The target was an HTH marR-type domain-containing protein.

Target sequence: MTIPPTRCSYAALRRATRSVGQLYDDALAPSGLRATQYGLLAMIRRLGSPTMGELAEAMVMDLSGLAHTLKPLARDGYVSVVPDPRDRRARRIALTPAGAARVAAATPLWRAAQDRFEDVFGLEQSDLLRDLLHRLTLPEFRTALAIPAPDDGTTLPAR

Starting minibinder sequence: SEEEIYRELREFLEKIGKVLIKIINGNFSEENKEKAKELLKKRDEVMEKLDKGEISIEEIMDFINEFLDAYVQVIQEAPDLHFDYEVFPDKYLQ

Computed backbone of the complex, before any changes:
């Protein structure tokens, strides 16, 4: 007897993330990167030397979790912390030449995992899934989910 | 596809050869030049097996990882030594 699908949206996302994440971790294993590390390095390349805050927002991570993930990548020489050229007291995260090379070498493995996912799940269904998941990360969605603060006892503020 | 992975890794191995030749012929320590010569020999062996279809993706990546580990150390001595990042366009880094 298989376990029925959950009707809890959070539990469904958590289970899917674990299952799909293993696929990408397995595909990336020859590169020595876990899927989360590949994704973080790829995002740094895409953003072009983001601040910690910009990177945390893009990755939907808190700052302490981001710092924890970055630490081994910095130790291994794939990222560096550099001064902001316009404000030397600000810090930015840069992809080193070695980090860029590591991402480039891993990308064919990532693409193979992506292609296999789409072959099995269906291309149109994969596009829809990614669109729906993207919408869940948008600030307006999170704002719409927020429970209004009870500030004065009224049930429905008129403004 | 698996064929596309092999093609892209072959292109990466070609770029590796160019970097290694720059190290061998350049103003680098004798230790780094000797390491680069060793890696170039291994790279040529990998390329030969790849052309014969006698090497797995894992084995190719094992060599590439060895090169990248050495590359991290070399660029600390010569920060102007660049690897060609244009091998993989930005759309493939999503």
């Amino acid at each position: 007897m298989t376990i029925p699908p959950t009707r809890c949206s959070y539990a469904a996302l958590r289970r899917a993330t674990r299952s799909v994440g293993q696929l990408y971790d397995d595909a990336l294993a020859p590169s020595g990167l876990r899927a989360t590390q590949y994704g973080l390095l790829a995002m740094i390349r895409r953003l072009g030397s983001p601040t910690m805050g910009e990177l945390a927002e893009a990755m939907v991570m808190d700052l302490s979790g981001l710092a924890h993930t970055l630490k081994p990548l910095a130790r291994d020489g794939y990222v560096s912390v550099v001064p902001d050229p316009r404000d030397r007291r600000a810090r930015r995260i840069a992809l080193t030449p070695a980090g860029a090379a590591r991402v480039a070498a891993a990308t064919p493995l990532w693409r193979a995992a992506q292609d296999r996912f789409e072959d099995v799940f269906g291309l149109e269904q994969s596009d829809l899934l990614r669109d729906l998941l993207h919408r869940l990360t948008l600030p307006e969605f999170r704002t719409a989910l927020a429970i209004p603060a009870p500030d004065d006892g009224t049930t429905l503020p008129a403004r | 596809s698996e064929e596309e992975i092999y093609r892209e890794l072959r292109e990466f191995l070609e770029k590796i050869g160019k970097v290694l030749i720059k190290i061998i012929n350049g103003n680098f320590s004798e230790e780094n030049k000797e390491k680069a010569k060793e890696l170039l020999k291994k790279r040529d062996e990998v390329m030969e097996k790849l052309d014969k279809g006698e090497i797995s993706i894992e084995e190719i990546m094992d060599f590439i990882n060895e090169f990248l580990d050495a590359y991290v150390q070399v660029i600390q001595e010569a920060p102007d030594l660049h690897f060609d990042y244009e091998v993989f366009p930005d759309k493939y880094l999503q």

All structures and binding effects below are computed predictions, not measurements.

## Variant 1

Binder Tyr85, in helix 4, rested against target Ala100 and was mutated to Glu. In this variant, predicted binding was about as strong as in the starting sequence, which remained the working design. Glu85 made no lasting target contact, while binder Leu93 gained one with target Ala42. Either the tyrosine contributed little in this pose or the new contact offset its loss.

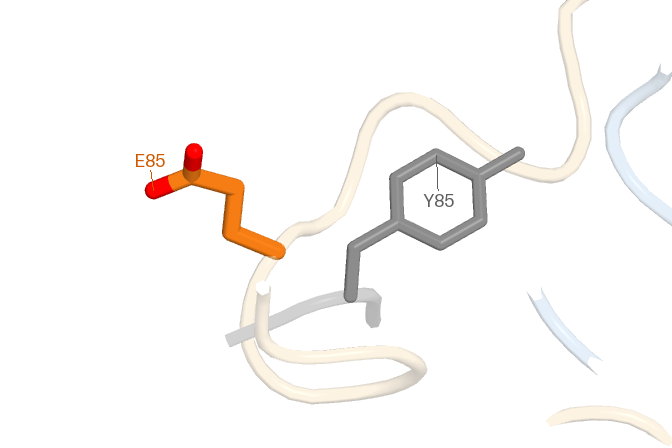
Tyr85 to Glu, with the old side chain in gray and the new in orange; target residues, blue in close-ups, are too distant to appear here. Each close-up shows one of several predicted models, with close polar atoms joined by dashes; some don't hold up in repeat predictions, and the text doesn't count them.

## Variant 2

Helix 1 received Glu4 to Arg, Ile5 to Val and Phe12 to Tyr. Glu4 had sat near the like-charged target Asp115, Ile5 against target Pro108 and Ala112, and Phe12 against target Ala104 and Ala105. For this variant, the interface was predicted to bind better, and all three mutations entered the working design.

Arg4 formed a salt bridge with target Asp115, although it also lay against the positive target Arg111. Val5 kept only target Pro108. Tyr12 retained the ring's contacts and added packing and a backbone hydrogen bond with target Ala101. The charge reversal and the added hydroxyl plausibly helped, but neither was tested alone.

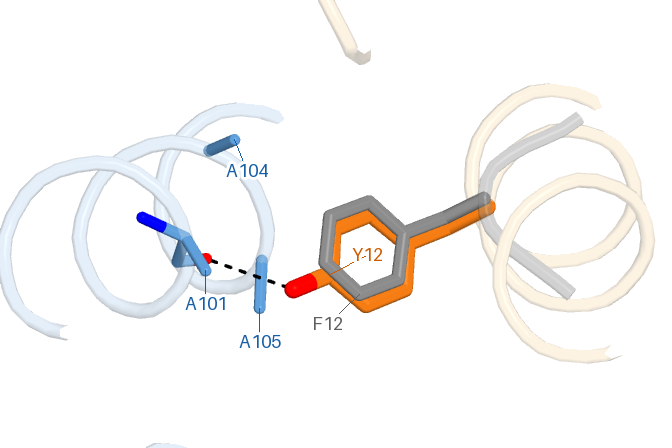
Phe12 to Tyr, with target Ala101, Ala104 and Ala105.

## Variant 3

Asp84 to Phe changed a helix 4 residue with no persistent target contact. Relative to the working design, predicted affinity was raised greatly, and the mutation was carried forward.

Phe84 itself only grazed target Pro97. However, binder Leu81 now packed against that proline, and binder Tyr85 hydrogen-bonded to the backbone of target Leu95. Binder Asp69 lost a salt bridge with target Arg102, and binder Ile75 left target Ala98. The benefit was probably indirect: exchanging a charge for a hydrophobic ring may have reseated helix 4.

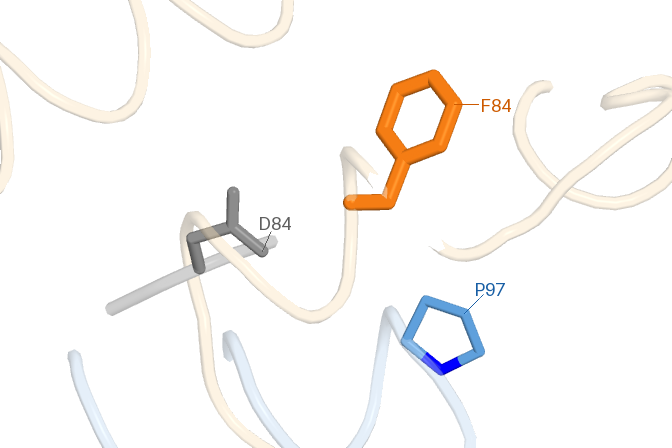
Asp84 to Phe, with target Pro97.

## Variant 4

Met61 to Trp altered a helix 3 residue lying against target Pro30, Ser31 and Leu109. The modeled variant appeared to bind far less strongly than the working design and was dropped. Trp61 kept those partners and added target Ala105 and Ala106, but binder Leu9 lost target Pro108. The rigid indole may have been too bulky for a site that accommodated flexible methionine.

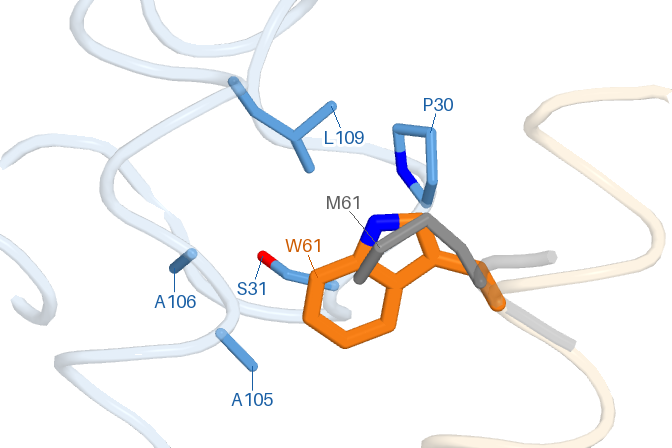
Met61 to Trp, with target Pro30, Ser31, Ala105, Ala106 and Leu109.

## Variant 5

This variant combined Tyr12 to Leu, Tyr85 to Trp and Phe88 to Met. Besides making their backbone hydrogen bonds, Tyr12 had covered target Ala101, Ala104 and Ala105, and Tyr85 target Thr96 and Pro97. Phe88, in a loop, had covered target Ala100, Ala101 and Ala104. The predicted advantage went to the working design by a wide margin.

Leu12 reached only target Ala105, Trp85 met target Pro97 and Ala101, and Met88 merely brushed target Ala104. The tyrosine hydrogen bonds vanished, the pose shifted and binder Tyr71 lost its packing. Reduced aromatic coverage of the alanines was a plausible cause.

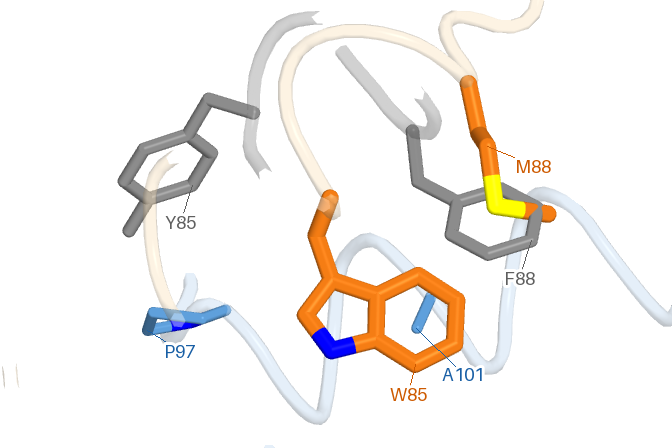
Tyr85 to Trp and Phe88 to Met, with target Pro97 and Ala101.

## Variant 6

Binder Leu9, in helix 1, leaned on target Pro108. When Leu9 to Pro was tried, computed binding dropped sharply, and the leucine was kept. The variant could not be placed reliably on the target. Proline lacks the backbone amide hydrogen that a helix needs, so it probably disrupted helix 1.

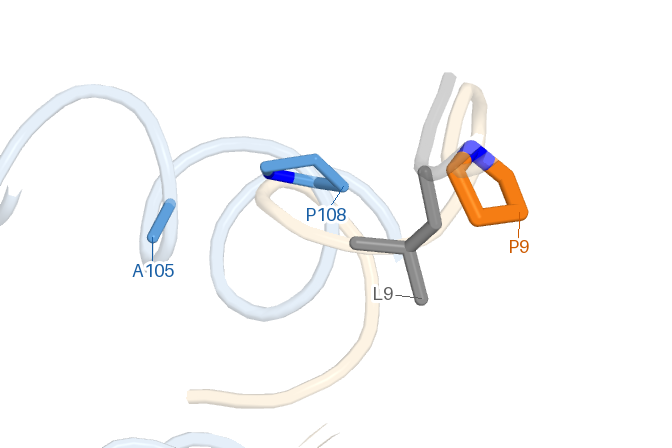
Leu9 to Pro, overlaid on the working design's pose, with target Ala105 and Pro108.

## Variant 7

Phe88 to Glu replaced the ring covering target Ala100, Ala101 and Ala104. In this variant, the modeled association was much weaker than in the working design. Glu88 found no stable partner, and binder Tyr71 and Leu81 left target Pro97, a loss that new contacts elsewhere did not repair. Alanine methyl groups offer a carboxylate no polar partner, which likely made glutamate a poor match.

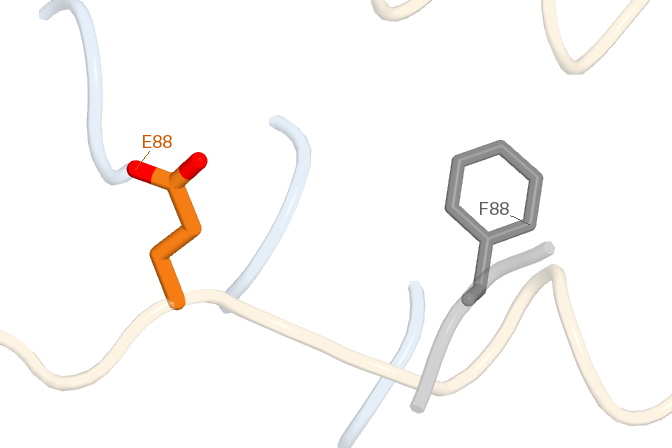
Phe88 to Glu, with no target residue near enough to be drawn.

## Variant 8

The mutations were Arg4 to Glu, Asp69 to Phe and Tyr85 to Val. Arg4 had paired with target Asp115, Asp69 in helix 3 had skimmed target Tyr78, and Tyr85 had engaged target Leu95 through Pro97. For this variant, the interface was predicted to bind far worse, and no dependable pose emerged. Renewed repulsion from target Asp115 and loss of the tyrosine's contacts were possible causes, but could not be separated.

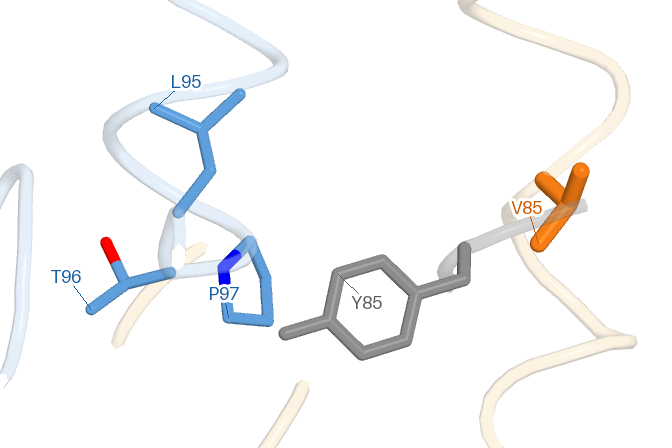
Tyr85 to Val, with target Leu95, Thr96 and Pro97.

## Variant 9

Glu3 to Lys and Glu8 to Asp in helix 1 accompanied Ala78 to Lys in a binder loop. Only Glu8 had consistently engaged the target, packing against Pro108 and Arg111 and forming a salt bridge with the latter. Relative to the working design, computed affinity was lowered substantially.

Neither lysine engaged the target. Asp8 kept the salt bridge but lost its packing against target Arg111, while binder Val72 left target Tyr78 and binder Tyr85 left target Thr96. The shorter acid may have fitted less well, although other contacts formed and the size of the loss was not clearly explained.

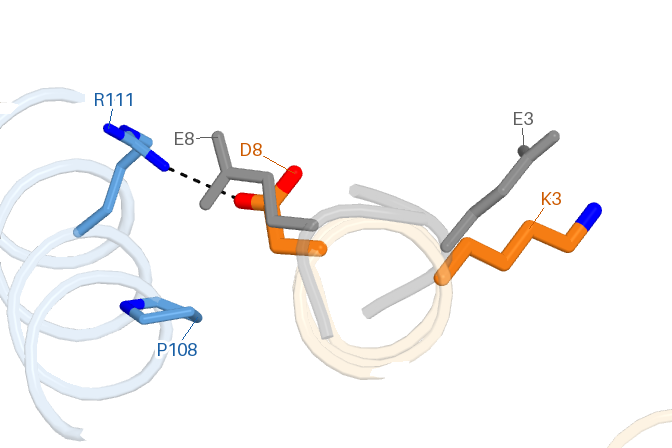
Glu8 to Asp and Glu3 to Lys, with target Pro108 and Arg111.

## Variant 10

Leu68 to Val was combined with Leu81 to Glu and Tyr85 to His. Leu68, in helix 3, had contacted target Ala101 and Arg102, while Leu81 and Tyr85 had shared target Pro97. The variant seemed, by prediction, to bind much less strongly than the working design. Val68 lost target Ala101, Glu81 scarcely reached target Pro97, and His85 held no contact. Smaller or more polar side chains probably left this nonpolar surface poorly covered.

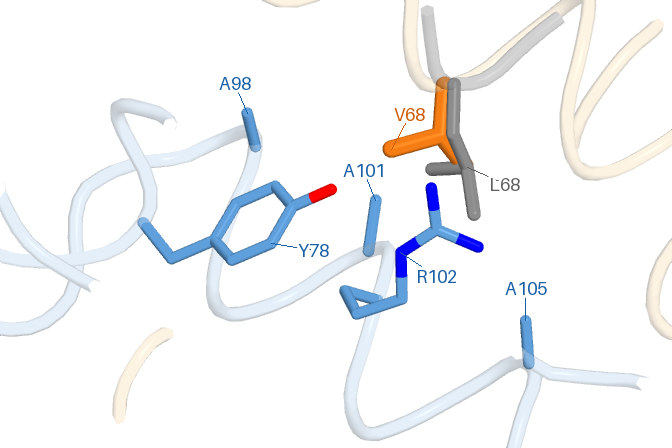
Leu68 to Val, with target Tyr78, Ala98, Ala101, Arg102 and Ala105.

## Variant 11

Phe88 to Val changed the loop residue lying over target Ala100, Ala101 and Ala104. In modeled binding, the working design held a large advantage. Val88 left the alanines and only brushed target Arg45, and binder Tyr71 and Leu81 again lost target Pro97. Together with the glutamate result, this suggested that the position needed the ring's size and flat face, beyond hydrophobicity alone.

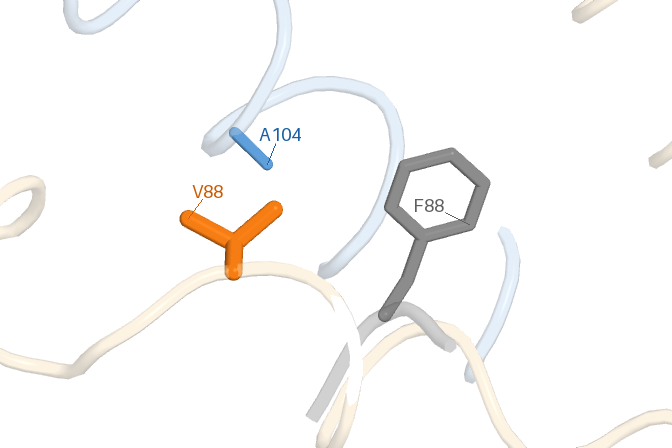
Phe88 to Val, with target Ala104.

## Variant 12

Glu8 to Asp, Leu81 to Phe and Tyr85 to Lys were tried together. Glu8 had paired with target Arg111, and the other two had rested on target Pro97. Predicted binding fell steeply. Asp8 kept target Pro108 but this time lost the salt bridge, Phe81 made only glancing contact with target Pro97, and Lys85 had no lasting partner. Losses in both helix 1 and helix 4 may have contributed.

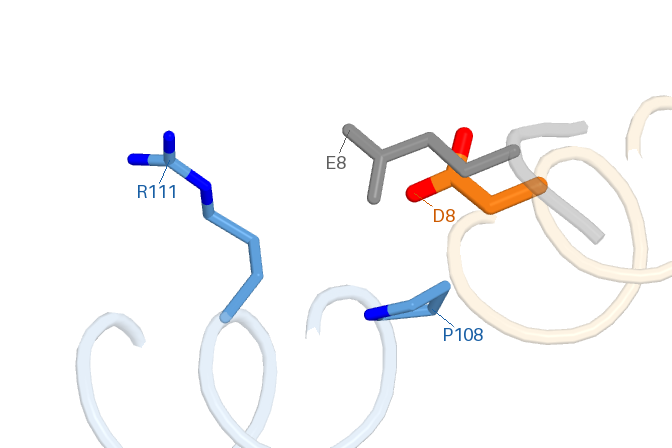
Glu8 to Asp, with target Pro108 and Arg111.

## Variant 13

This variant carried Glu8 to Gln, Tyr12 to Leu and Tyr92 to Trp. Glu8 had bridged to target Arg111, Tyr12 had hydrogen-bonded to target Ala101, and loop residue Tyr92 had grazed target Arg45 and Arg46. The computed association was far weaker than in the working design.

Gln8 retained only target Pro108, and Leu12 only target Ala105. Trp92 settled against target Ala104, which apparently did not compensate for the missing salt bridge, hydrogen bond and Tyr12 ring.

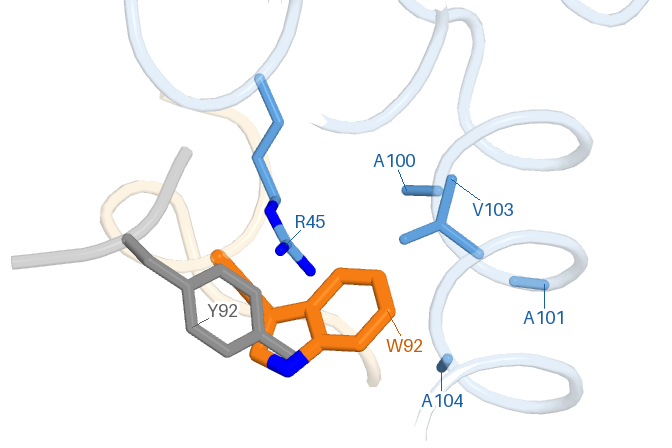
Tyr92 to Trp, with target Arg45, Ala100, Ala101, Val103 and Ala104.

## Variant 14

Lys91 to Met altered a loop residue in marginal contact with target Arg45 and Gly48. For this variant, the interface was predicted to bind worse, so the lysine stayed. Met91 lightly touched target Thr107 instead. Such faint contacts did not explain the decline.

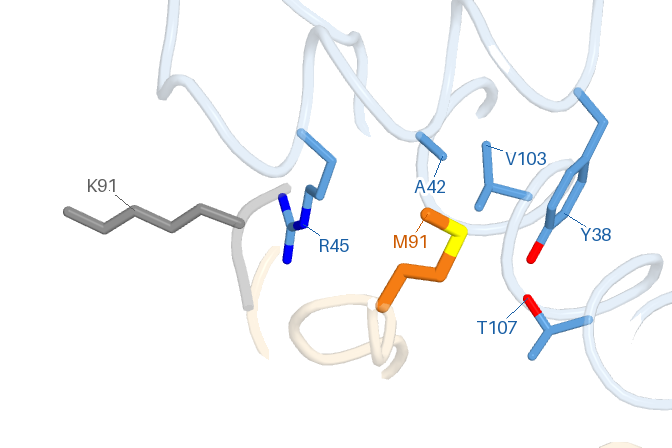
Lys91 to Met, with target Tyr38, Ala42, Arg45, Val103 and Thr107.

## Variant 15

Leu9 to Met, Tyr71 to Phe and Phe84 to Gly were combined. Leu9 had contacted target Pro108, Tyr71 in helix 3 had covered target Pro97, Ala98 and Ala101, and Phe84 had skimmed target Pro97. Relative to the working design, expected affinity was greatly lowered.

Met9 added target Leu109 and Phe71 kept the tyrosine's partners. Gly84 remained marginal, but binder Leu81 lost target Pro97. Flexible glycine may have loosened helix 4, consistent with the earlier gain from Phe84, although its effect was not isolated.

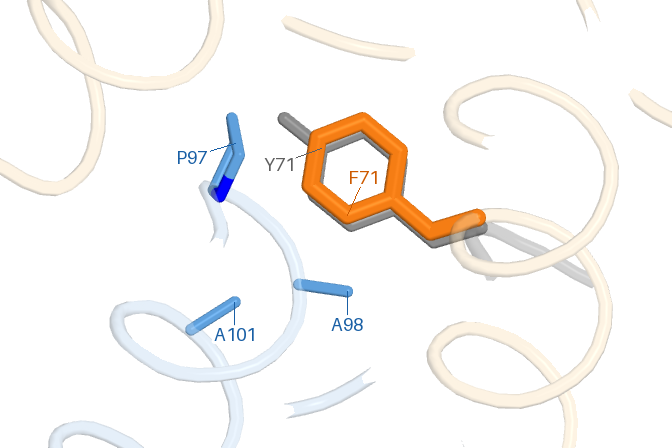
Tyr71 to Phe, with target Pro97, Ala98 and Ala101.

## Variant 16

The mutations were Arg4 to Lys, Glu8 to Ile and Tyr92 to Ala. Arg4 and Glu8 had formed salt bridges with target Asp115 and Arg111, respectively, and Tyr92 had brushed target Arg45 and Arg46. The modeled variant appeared to bind far less strongly than the working design.

Lys4 stayed beside the like-charged target Arg111 without bridging to Asp115, Ile8 kept only target Pro108, and Ala92 grazed target Trp110 and Arg111. The binder moved, and its Tyr71 lost its packing. Removing the helix 1 charge pairs may have allowed this slippage.

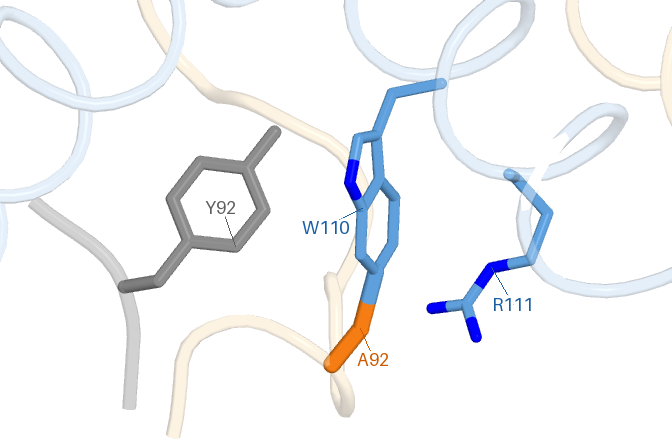
Tyr92 to Ala, with target Trp110 and Arg111.

## Variant 17

Pro79 to Ile and Asp90 to Ala, both in loops, accompanied His82 to Trp in helix 4. Pro79 and His82 had lacked persistent contacts, and Asp90 had lightly touched target Arg45, Leu95 and Ala100. The predicted comparison heavily favored the working design. With no trustworthy pose for the variant, contacts offered no explanation, though these residues may have helped shape the segment around helix 4.

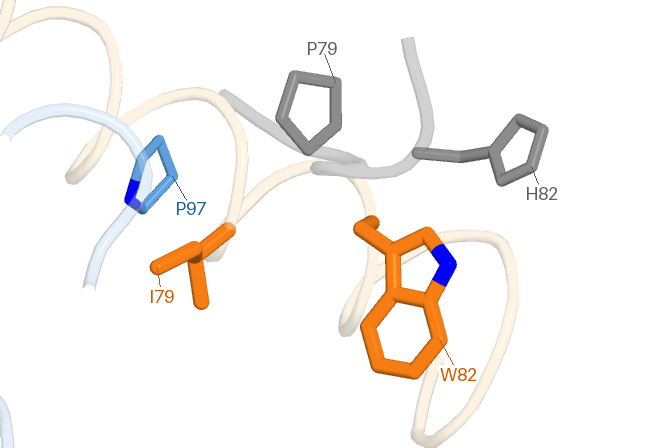
His82 to Trp and Pro79 to Ile, overlaid on the working design's pose, with target Pro97.

## Final design and target preferences

The best design was variant 3, which carried Glu4 to Arg, Ile5 to Val, Phe12 to Tyr and Asp84 to Phe. It was predicted to bind far better than the starting sequence, with a confidently modeled interface.

Final sequence: SEERVYRELREYLEKIGKVLIKIINGNFSEENKEKAKELLKKRDEVMEKLDKGEISIEEIMDFINEFLDAYVQVIQEAPDLHFFYEVFPDKYLQ

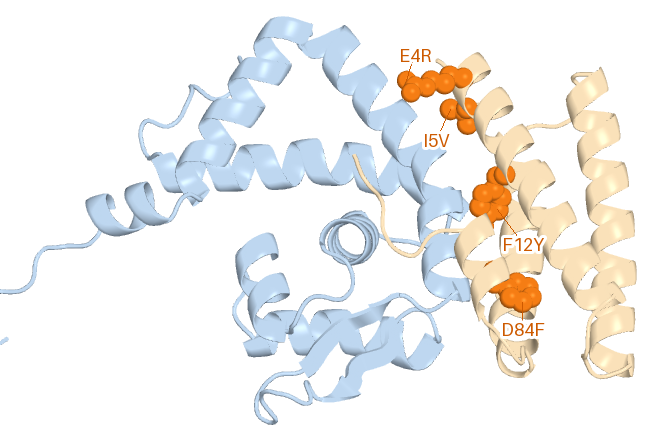
The final complex, with the target in pale blue, the binder in pale orange and side chains that differ from the start as orange spheres.

The predictions favored nonpolar coverage of the target's alanine- and proline-rich surface from Pro97 to Leu109. Binder Tyr12, Tyr71 and Phe88 supplied aromatic rings, with Phe88 the most directly supported. Binder Val5, Leu9, Met61, Leu68, Val72, Ile75 and Leu81 supplied the remaining packing, and Phe84 appeared to help seat helix 4.

The favored polar contacts were complementary charges, binder Arg4 with target Asp115 and binder Glu8 with target Arg111, and hydrogen bonds from binder Tyr12, Asn65 and Tyr85 to the target backbone at Ala101, Pro30 and Leu95, respectively. Their individual value remained uncertain: Asn65 was never varied, and Tyr85 was replaceable before its hydrogen bond formed and afterward changed only in combination.

On the binder, the predictions argued against proline at position 9, tryptophan at 61, small or acidic side chains at 88 and methionine at 91. Less directly, they also disfavored shortening or neutralizing Glu8. They favored side chains that fitted the site and preserved neighboring packing over those that simply added contacts.